# A nanobody against the BRCT domain of Mesoplasma florum DNA ligase

The binder covers a mostly helical surface of the target, the BRCT domain of DNA ligase from Mesoplasma florum. Aromatic and aliphatic side chains lie exposed there, bordered by polar and charged ones. All structures and changes in binding described here come from computer prediction, and none was measured in the laboratory.

Target sequence: NTESTISEKSFVITGTLSESRDYFKDIIELNNGKVIGSVSKKTDYVLAGENAGSKLTKAEELNVKVINEEEFFAILKGE

Starting nanobody (VHH): QVQLQESGGGLVQAGGSLRLSCAASGSIDDFNHMGWYRQAPGKQRELVAHSIGGDQTAYADSVKGRFTISRDNAKNTVYLQMNSLKPEDTAVYYCNAISVSGYGRPTHYWGQGTQVTVSS

Modelled complex:
């Protein structure tokens, strides 16, 4: 199957990552994912870097899955 | 330490083709993500094509059907076959590779770029 593992999935990006937010946003969007600005119960993932703050707290409150960069690339690869 | 070197750029007439190569010196495992970006003067760098794990690819809408990314893992090389080139494809093309070690933040590698100029 050629469809990306993150197709139609929504992401909130927070914290300090190894590259800019636009770098990750471009990858997500190229693979038919969506980047949104706030966490809701419909959010599929929070991609969290260092010092992620209140968006992590919101993700925990709403049972939204939080992933780091390594996990993001593993998901993208289908692992 | 991995270094990336792009090649294959040049001047080509609209409608023509070029094949870019990005060779990695040093060791990159088979699961690195590799991609091509481009940047025209005065514009932001944009992601053009991405190879995920060697068999999944994604393309910007502006290049779908015209560009094909491929990899040769034995040579640690990624290619971008560019067909039906247009003047708006004129840019410096950069190779990007991501090494995911499993024990820290991914390491990102960037090449120095190769110029592609498409004349009308």
């Amino acid at each position: 199957n050629t469809e990306s593992t993150i197709s139609e999935k929504s992401f909130v990006i927070t914290g300090t990552l190894s590259e800019s937010r636009d770098y990750f946003k471009d990858i997500i969007e190229l693979n038919n994912g969506k980047v949104i600005g706030s966490v809701s119960k419909k959010t599929d993932y929070v991609l969290a870097g260092e010092n992620a703050g209140s968006k992590l707290t919101k993700a925990e409150e709403l049972n939204v899955k939080v992933i780091n960069e390594e996990e993001f690339f593993a998901i993208l690869k289908g692992e | 330490q991995v270094q990336l070197q792009e090649s294959g750029g040049g001047l080509v007439q609209a409608g023509g083709s070029l094949r870019l190569s990005c060779a990695a010196s040093g060791s990159i495992d088979d699961f690195n993500h590799m991609g091509w970006y481009r940047q025209a003067p005065g514009k932001q760098r944009e992601l053009v094509a991405h190879s995920i794990g060697g068999d999944q690819t994604a393309y910007a809408d502006s290049v779908k059907g015209r560009f094909t990314i491929s990899r040769d893992n034995a040579k640690n090389t990624v290619y971008l076959q560019m067909n039906s080139l247009k003047p708006e494809d004129t840019a410096v093309y950069y190779c990007n590779a991501i090494s995911v070690s499993g024990y820290g933040r991914p390491t990102h590698y960037w090449g120095q770029g190769t110029q592609v100029t498409v004349s009308s």

Residues are numbered sequentially along each chain, without an antibody numbering scheme. Each variant is made from the best design so far, the current lead, and compared with it.

In the starting model, the nanobody's CDR3 loop lies across the target's Tyr23 and Phe73 and reaches Ser18, Glu19, Glu69 and Glu70. CDR1 meets the target's Phe73 and Leu76, and CDR2 meets its Ile27, Leu30, Leu76 and Lys77. Framework residues also touch the target.

## CDR2 and CDR3 near the target's Leu30 and Phe73

For the A58L/Y59L/I98M variant, the interface with the target is predicted to be far weaker. In the lead, CDR2's Ala58 rests against the target's Leu30, which Tyr59 only grazes, while Ile98 in CDR3 lies against the target's Tyr23 and Phe73. The variant cannot be placed reliably, so its contacts are unknown and the loss cannot be assigned to one change.

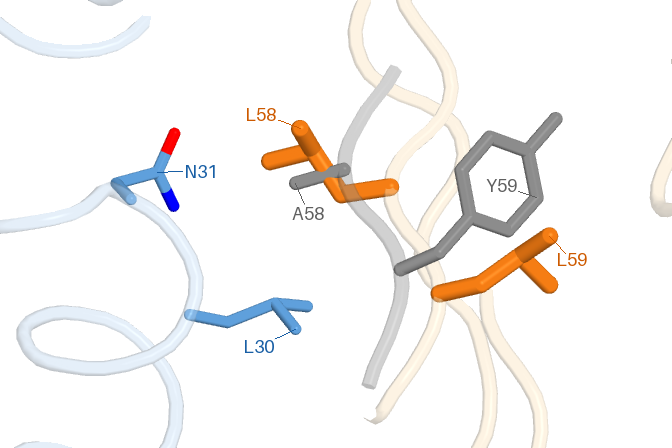
A58L/Y59L near the target's Leu30 and Asn31, with old side chains in gray, new ones in orange and target residues in blue. Here and below, any dashes link polar atoms that lie close in one sampled model; the text goes by what most predictions agree on, which may be fewer bonds.

For the binder carrying A58H/G102R/Y103Q, predicted association is about on par with the current lead. His58 keeps the contact with the target's Leu30, reaches Ser4 and forms a hydrogen bond to Asn31, so this position can house something larger than alanine. In CDR3, the backbone bond from Gly102 to the target's Glu70 disappears, and neither Arg102 nor Gln103 makes a lasting contact. Gains and losses may cancel, and the starting design remains the lead.

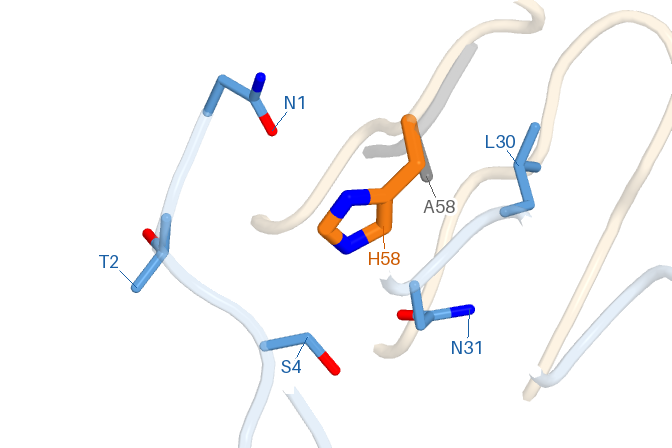
A58H among the target's Asn1, Thr2, Ser4, Leu30 and Asn31.

Variant I98Y/V100I shows a gain in predicted affinity. Like isoleucine, Tyr98 touches the target's Tyr23 and Phe73, but it also reaches Phe24 and forms hydrogen bonds to Ser18 and Glu69. Tyrosine plausibly suits this site because its ring can lie among aromatic neighbors while its hydroxyl meets polar ones. Ile100 keeps valine's contact with the target's Glu70 but leaves Phe73, which the binder's Asn32 now touches as the pose shifts. The two changes share the credit, and this variant becomes the current lead.

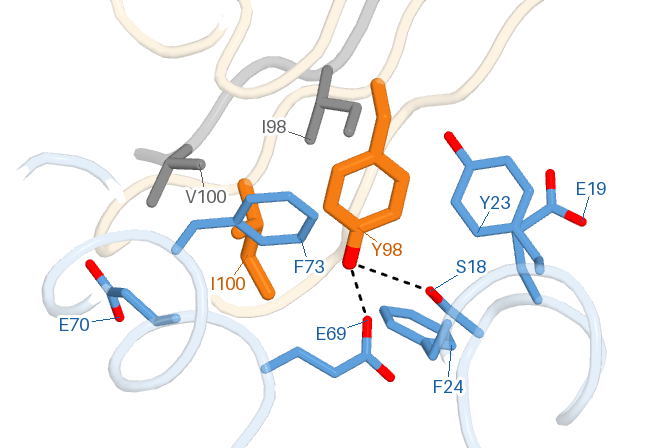
I98Y/V100I with the target's Ser18, Glu19, Tyr23, Phe24, Glu69, Glu70 and Phe73.

## Around the target's Tyr23

With Y98I/H108D, predicted binding gets much worse. Restoring isoleucine retains contact with the target's Tyr23 and Phe73 but gives up Phe24 and the bonds to Ser18 and Glu69. Farther along CDR3, His108 bonds to the target's Glu19 and the backbone of Ser18, whereas Asp108 makes neither bond and brings its negative charge close to Glu19. Both the lost bonds and the repulsion probably contribute.

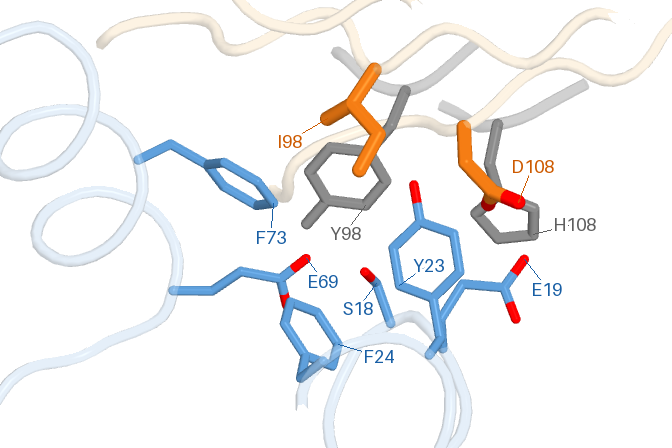
Y98I/H108D beside the target's Ser18, Glu19, Tyr23, Phe24, Glu69 and Phe73.

The changes I52L/Y98K are predicted to make the nanobody bind far less well, and no dependable arrangement of the complex emerges. In the lead, CDR2's Ile52 fits against the target's Phe73, Leu76 and Lys77, and leucine branches differently. Lys98 could in principle pair with the target's Glu69, but it offers no ring to the aromatic patch. Either change might be responsible.

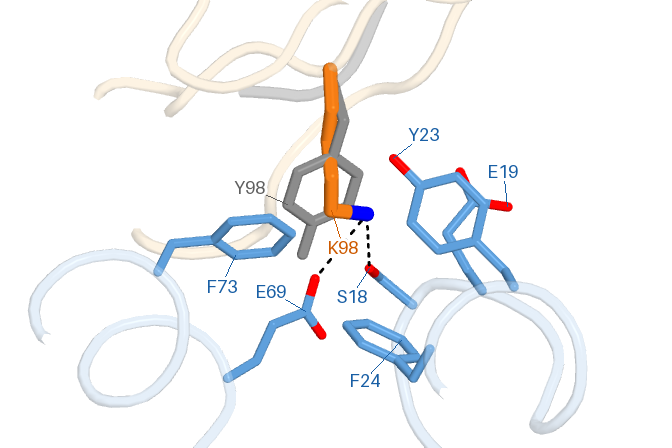
Y98K with the target's Ser18, Glu19, Tyr23, Phe24, Glu69 and Phe73.

As a result of N96W/Y98W, much of the predicted affinity is lost. The lead's Asn96, in CDR3, both touches and hydrogen-bonds to the target's Tyr23, which Tyr98 also contacts. Two tryptophans may crowd this spot, and Trp98 lacks tyrosine's hydroxyl, but the variant's placement is too uncertain to confirm either explanation.

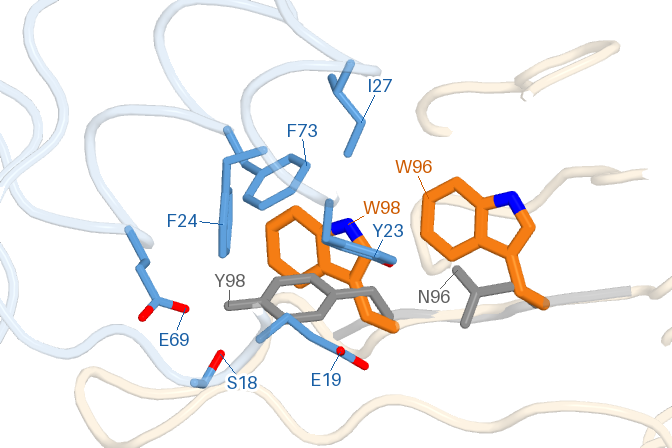
N96W/Y98W laid onto the earlier design's pose, near the target's Tyr23, Phe24, Ile27, Glu69 and Phe73.

The A58K/Y98L variant is predicted to form a far weaker interface, with no trustworthy binding position. Lysine puts a long, charged chain where Ala58 meets the target's nonpolar Leu30. Leu98 remains hydrophobic, but its side chain cannot make tyrosine's hydrogen bonds, which may explain part of the loss.

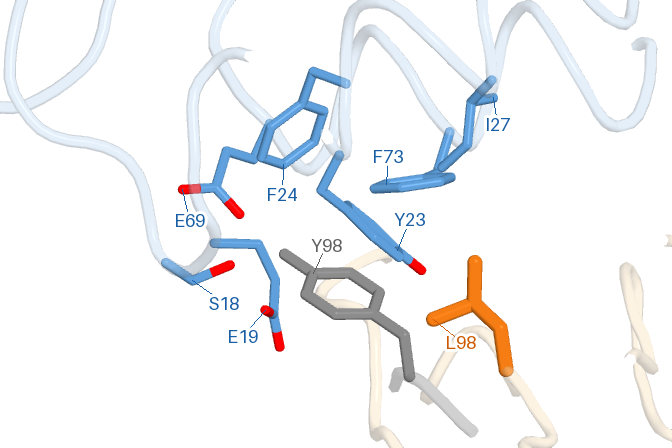
Y98L near the target's Ser18, Glu19, Tyr23, Phe24, Ile27, Glu69 and Phe73.

## The target's Asn31, Glu70 and Lys77

For the binder carrying N32I/H50N/G102L, modelled association is strongly disfavored relative to the current lead. In CDR1, Ile32 touches the target's Phe73 just as asparagine does. In CDR2, Asn50 stays against the target's Leu30 but loses the bond His50 makes to Asn31. Leu102 gives up the backbone bond to the target's Glu70, although that bond also vanishes in the G102R-containing variant with no net penalty. The binder's Tyr98 also loses touch with the target's Tyr23, so the cost may be spread across the interface.

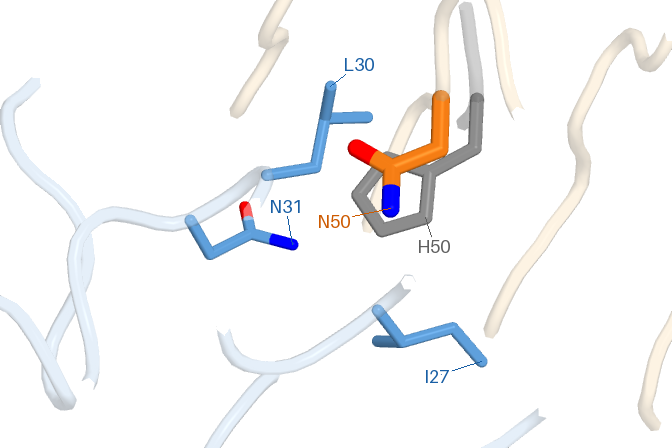
H50N beside the target's Ile27, Leu30 and Asn31.

Variant Q56A/N96Y shows a loss in predicted affinity. Gln56 in CDR2 lies against the target's Lys77 and bonds to its backbone, while the short Ala56 only brushes Leu76 and Lys77. Tyr96 still touches the target's Tyr23 but without asparagine's hydrogen bond, and the binder's Tyr98 and Trp110 both lose contact with that ring. The missing bonds and this rearrangement are likely causes.

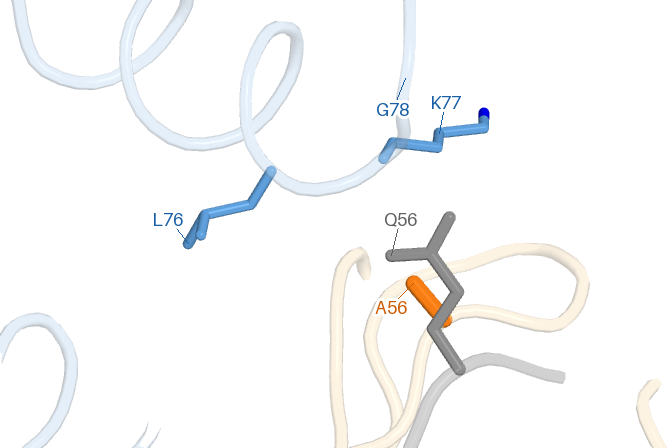
Q56A next to the target's Leu76, Lys77 and Gly78.

When it comes to G53Y/P106H, predicted binding gets worse. Tyr53 in CDR2 leans on the target's Lys77, which glycine scarcely reaches, and His106 in CDR3 adds the target's Glu69 to proline's contact with Ser18. The Gly102 bond to the target's Glu70 is lost, but the contacts do not readily explain the result. Glycine and proline both influence backbone shape, so replacing them may disturb the loops.

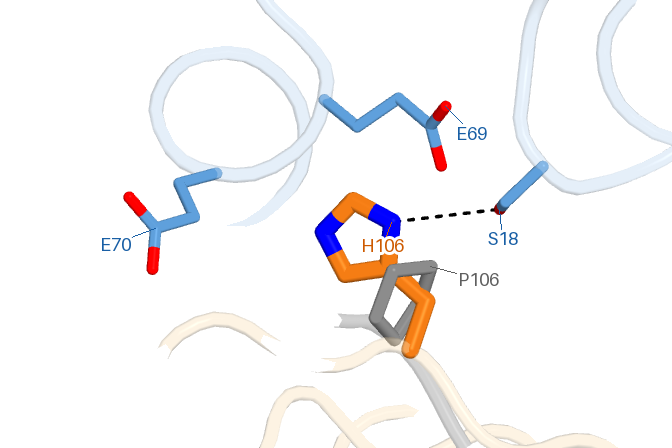
P106H with the target's Ser18, Glu69 and Glu70.

## Near the target's Ile27, Leu30 and Leu76

The changes A58I/N96D are expected to make the nanobody bind far more weakly, and its position on the target becomes uncertain. Isoleucine branches close to the backbone and may fit against the target's Leu30 less easily than alanine or a flat histidine ring. Asp96 matches asparagine in size, but loses its hydrogen-bond donor and places a charge beside the target's Tyr23.

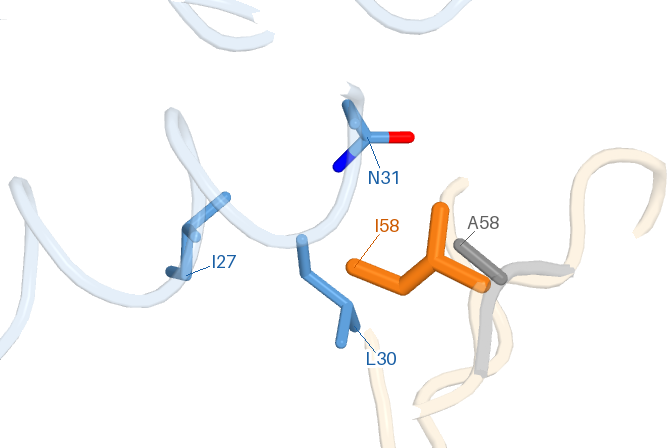
A58I laid onto the earlier design's pose, near the target's Ile27, Leu30 and Asn31.

As a result of I52Y/S101F, predicted affinity falls steeply. The nanobody adopts a different pose: Tyr52 abandons the target's Phe73, Leu76 and Lys77, touching Leu56 and Val66 and bonding to Glu60 instead. In CDR3, Ser101 skims the target's Glu70, whereas Phe101 skims Ile75 and Glu79. The added bulk may not fit the original site, and the new contacts apparently do not compensate.

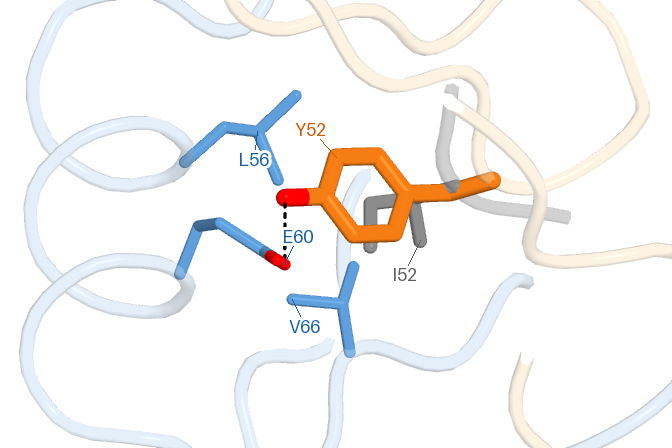
I52Y with the target's Leu56, Glu60 and Val66, the old binder laid onto the new pose.

For the A58P/Y59S/N96L variant, the computed interface is far weaker, and no convincing complex forms. Proline removes a backbone hydrogen-bond donor and may distort the strand facing the target's Leu30, while Ser59 removes the neighboring ring. Leu96 cannot reproduce asparagine's side-chain bond to the target's Tyr23. These possible costs cannot be separated.

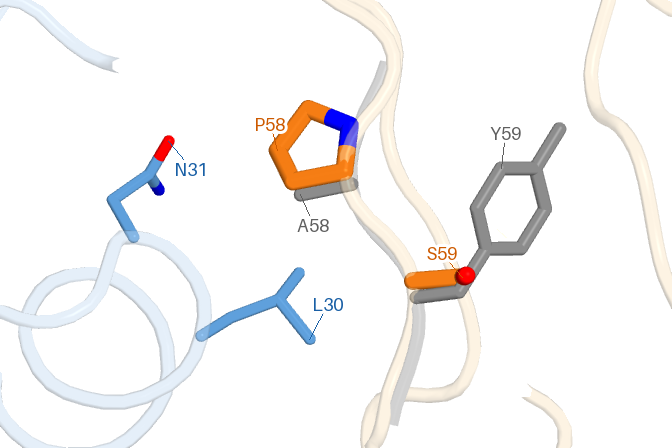
A58P/Y59S beside the target's Leu30 and Asn31.

## The charged rim and the aromatic center

For the binder carrying N32D/S101D/H108S, predicted association is favored over the current lead. Asp32 keeps the contact with the target's Phe73 and adds a salt bridge to Lys77. Ser108 loses histidine's bond to the target's Ser18 backbone but keeps one to Glu19, without the like charge that Asp108 brings. Asp101 has no persistent partner. Elsewhere, the binder's Gln56 now bonds to the backbone of the target's Leu76, and the Gly102 bond is lost. The salt bridge is a plausible source of the gain, though no variant isolates it. All three changes are carried into the new lead.

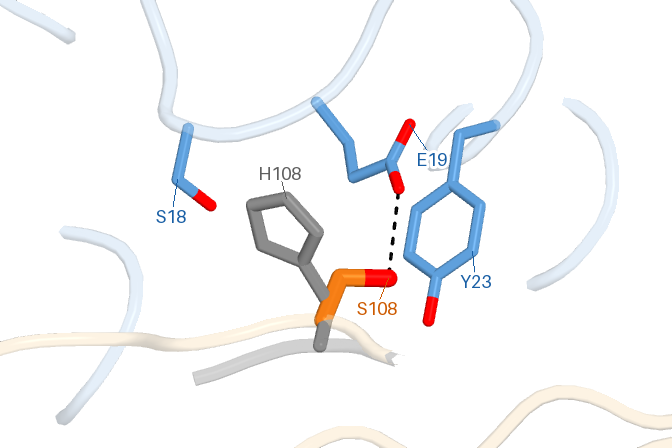
H108S with the target's Ser18, Glu19 and Tyr23.

Variant N96G/Y98P shows a large loss in predicted affinity and cannot be positioned with confidence. In the current lead, Asn96 bonds to the target's Tyr23, while Tyr98 touches Tyr23 and Phe73 and bonds to Glu69. Glycine and proline can supply neither side-chain bond, and they may also reshape CDR3.

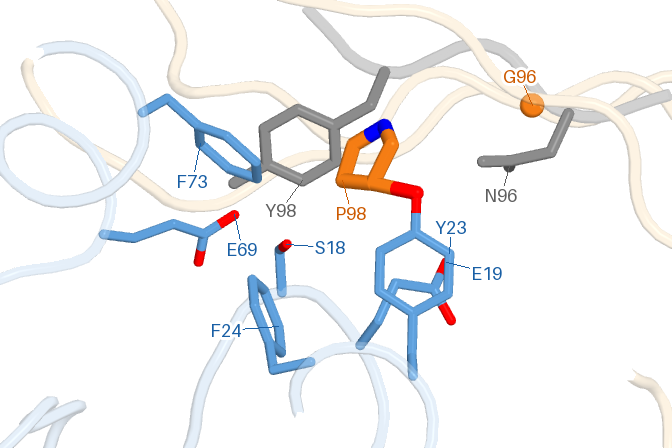
N96G/Y98P near the target's Ser18, Glu19, Tyr23, Phe24, Glu69 and Phe73.

With Y98D/I100L, predicted binding gets far worse, and the complex has no reliable geometry. Aspartate replaces the ring with a negative charge where tyrosine bonds to the target's Glu69, a likely mismatch. Leu100 alters the branching of the side chain that meets the target's Glu70, with an unknown share in the loss.

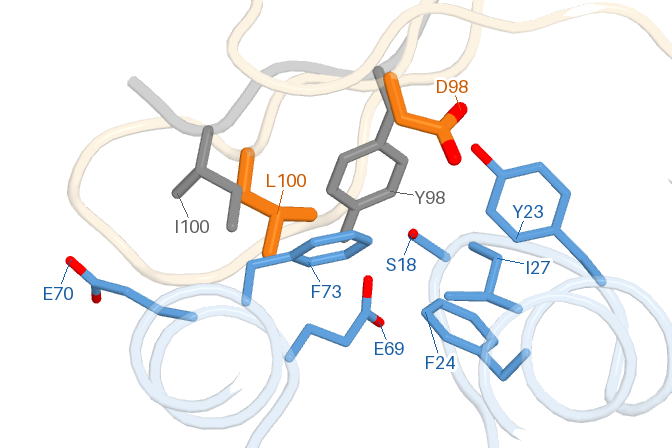
Y98D/I100L laid onto the earlier design's pose, near the target's Tyr23, Phe24, Glu69, Glu70 and Phe73.

## What the target asks of a binder

The best design overall carries N32D/I98Y/V100I/S101D/H108S. It is predicted to bind far better than the starting nanobody, and its interface is modelled with confidence.

Final sequence: QVQLQESGGGLVQAGGSLRLSCAASGSIDDFDHMGWYRQAPGKQRELVAHSIGGDQTAYADSVKGRFTISRDNAKNTVYLQMNSLKPEDTAVYYCNAYSIDGYGRPTSYWGQGTQVTVSS

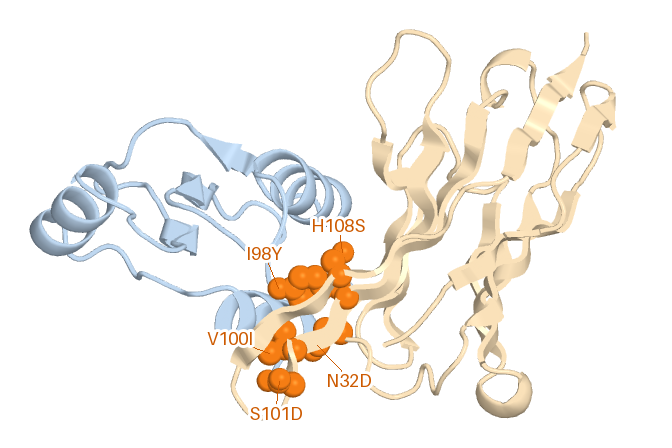
The final complex, with the target in pale blue, the binder in pale orange and side chains that differ from the start as orange spheres.

Since every variant combines changes, preferences at single positions remain inferences. At the center, the predictions favor tyrosine at binder position 98, with its ring against the target's Tyr23 and Phe73 and its hydroxyl available to Glu69. They also favor a small, neutral, polar Asn96 bonded to the target's Tyr23, which the binder's His33, Tyr37 and Trp110 help surround. Every variant replacing Tyr98 or Asn96 fares worse.

Along the helices, the predictions favor keeping the binder's nonpolar Leu47 and Ala58 against the target's Leu30, Ile52 against Phe73 and Leu76, and Ile100 against Glu70. Histidine at 58 appears tolerated. The binder's His50 and Gln56 add hydrogen bonds to the target's Asn31 and Leu76 backbone.

At the rim, the predictions favor matching local charge, with an acidic residue at binder position 32 facing the target's Lys77 and a neutral hydrogen-bond donor at 108 facing Glu19. They argue against acidic side chains at 96, 98 or 108, large rings at 52 or 96, and branched aliphatic residues, lysine or proline at 58.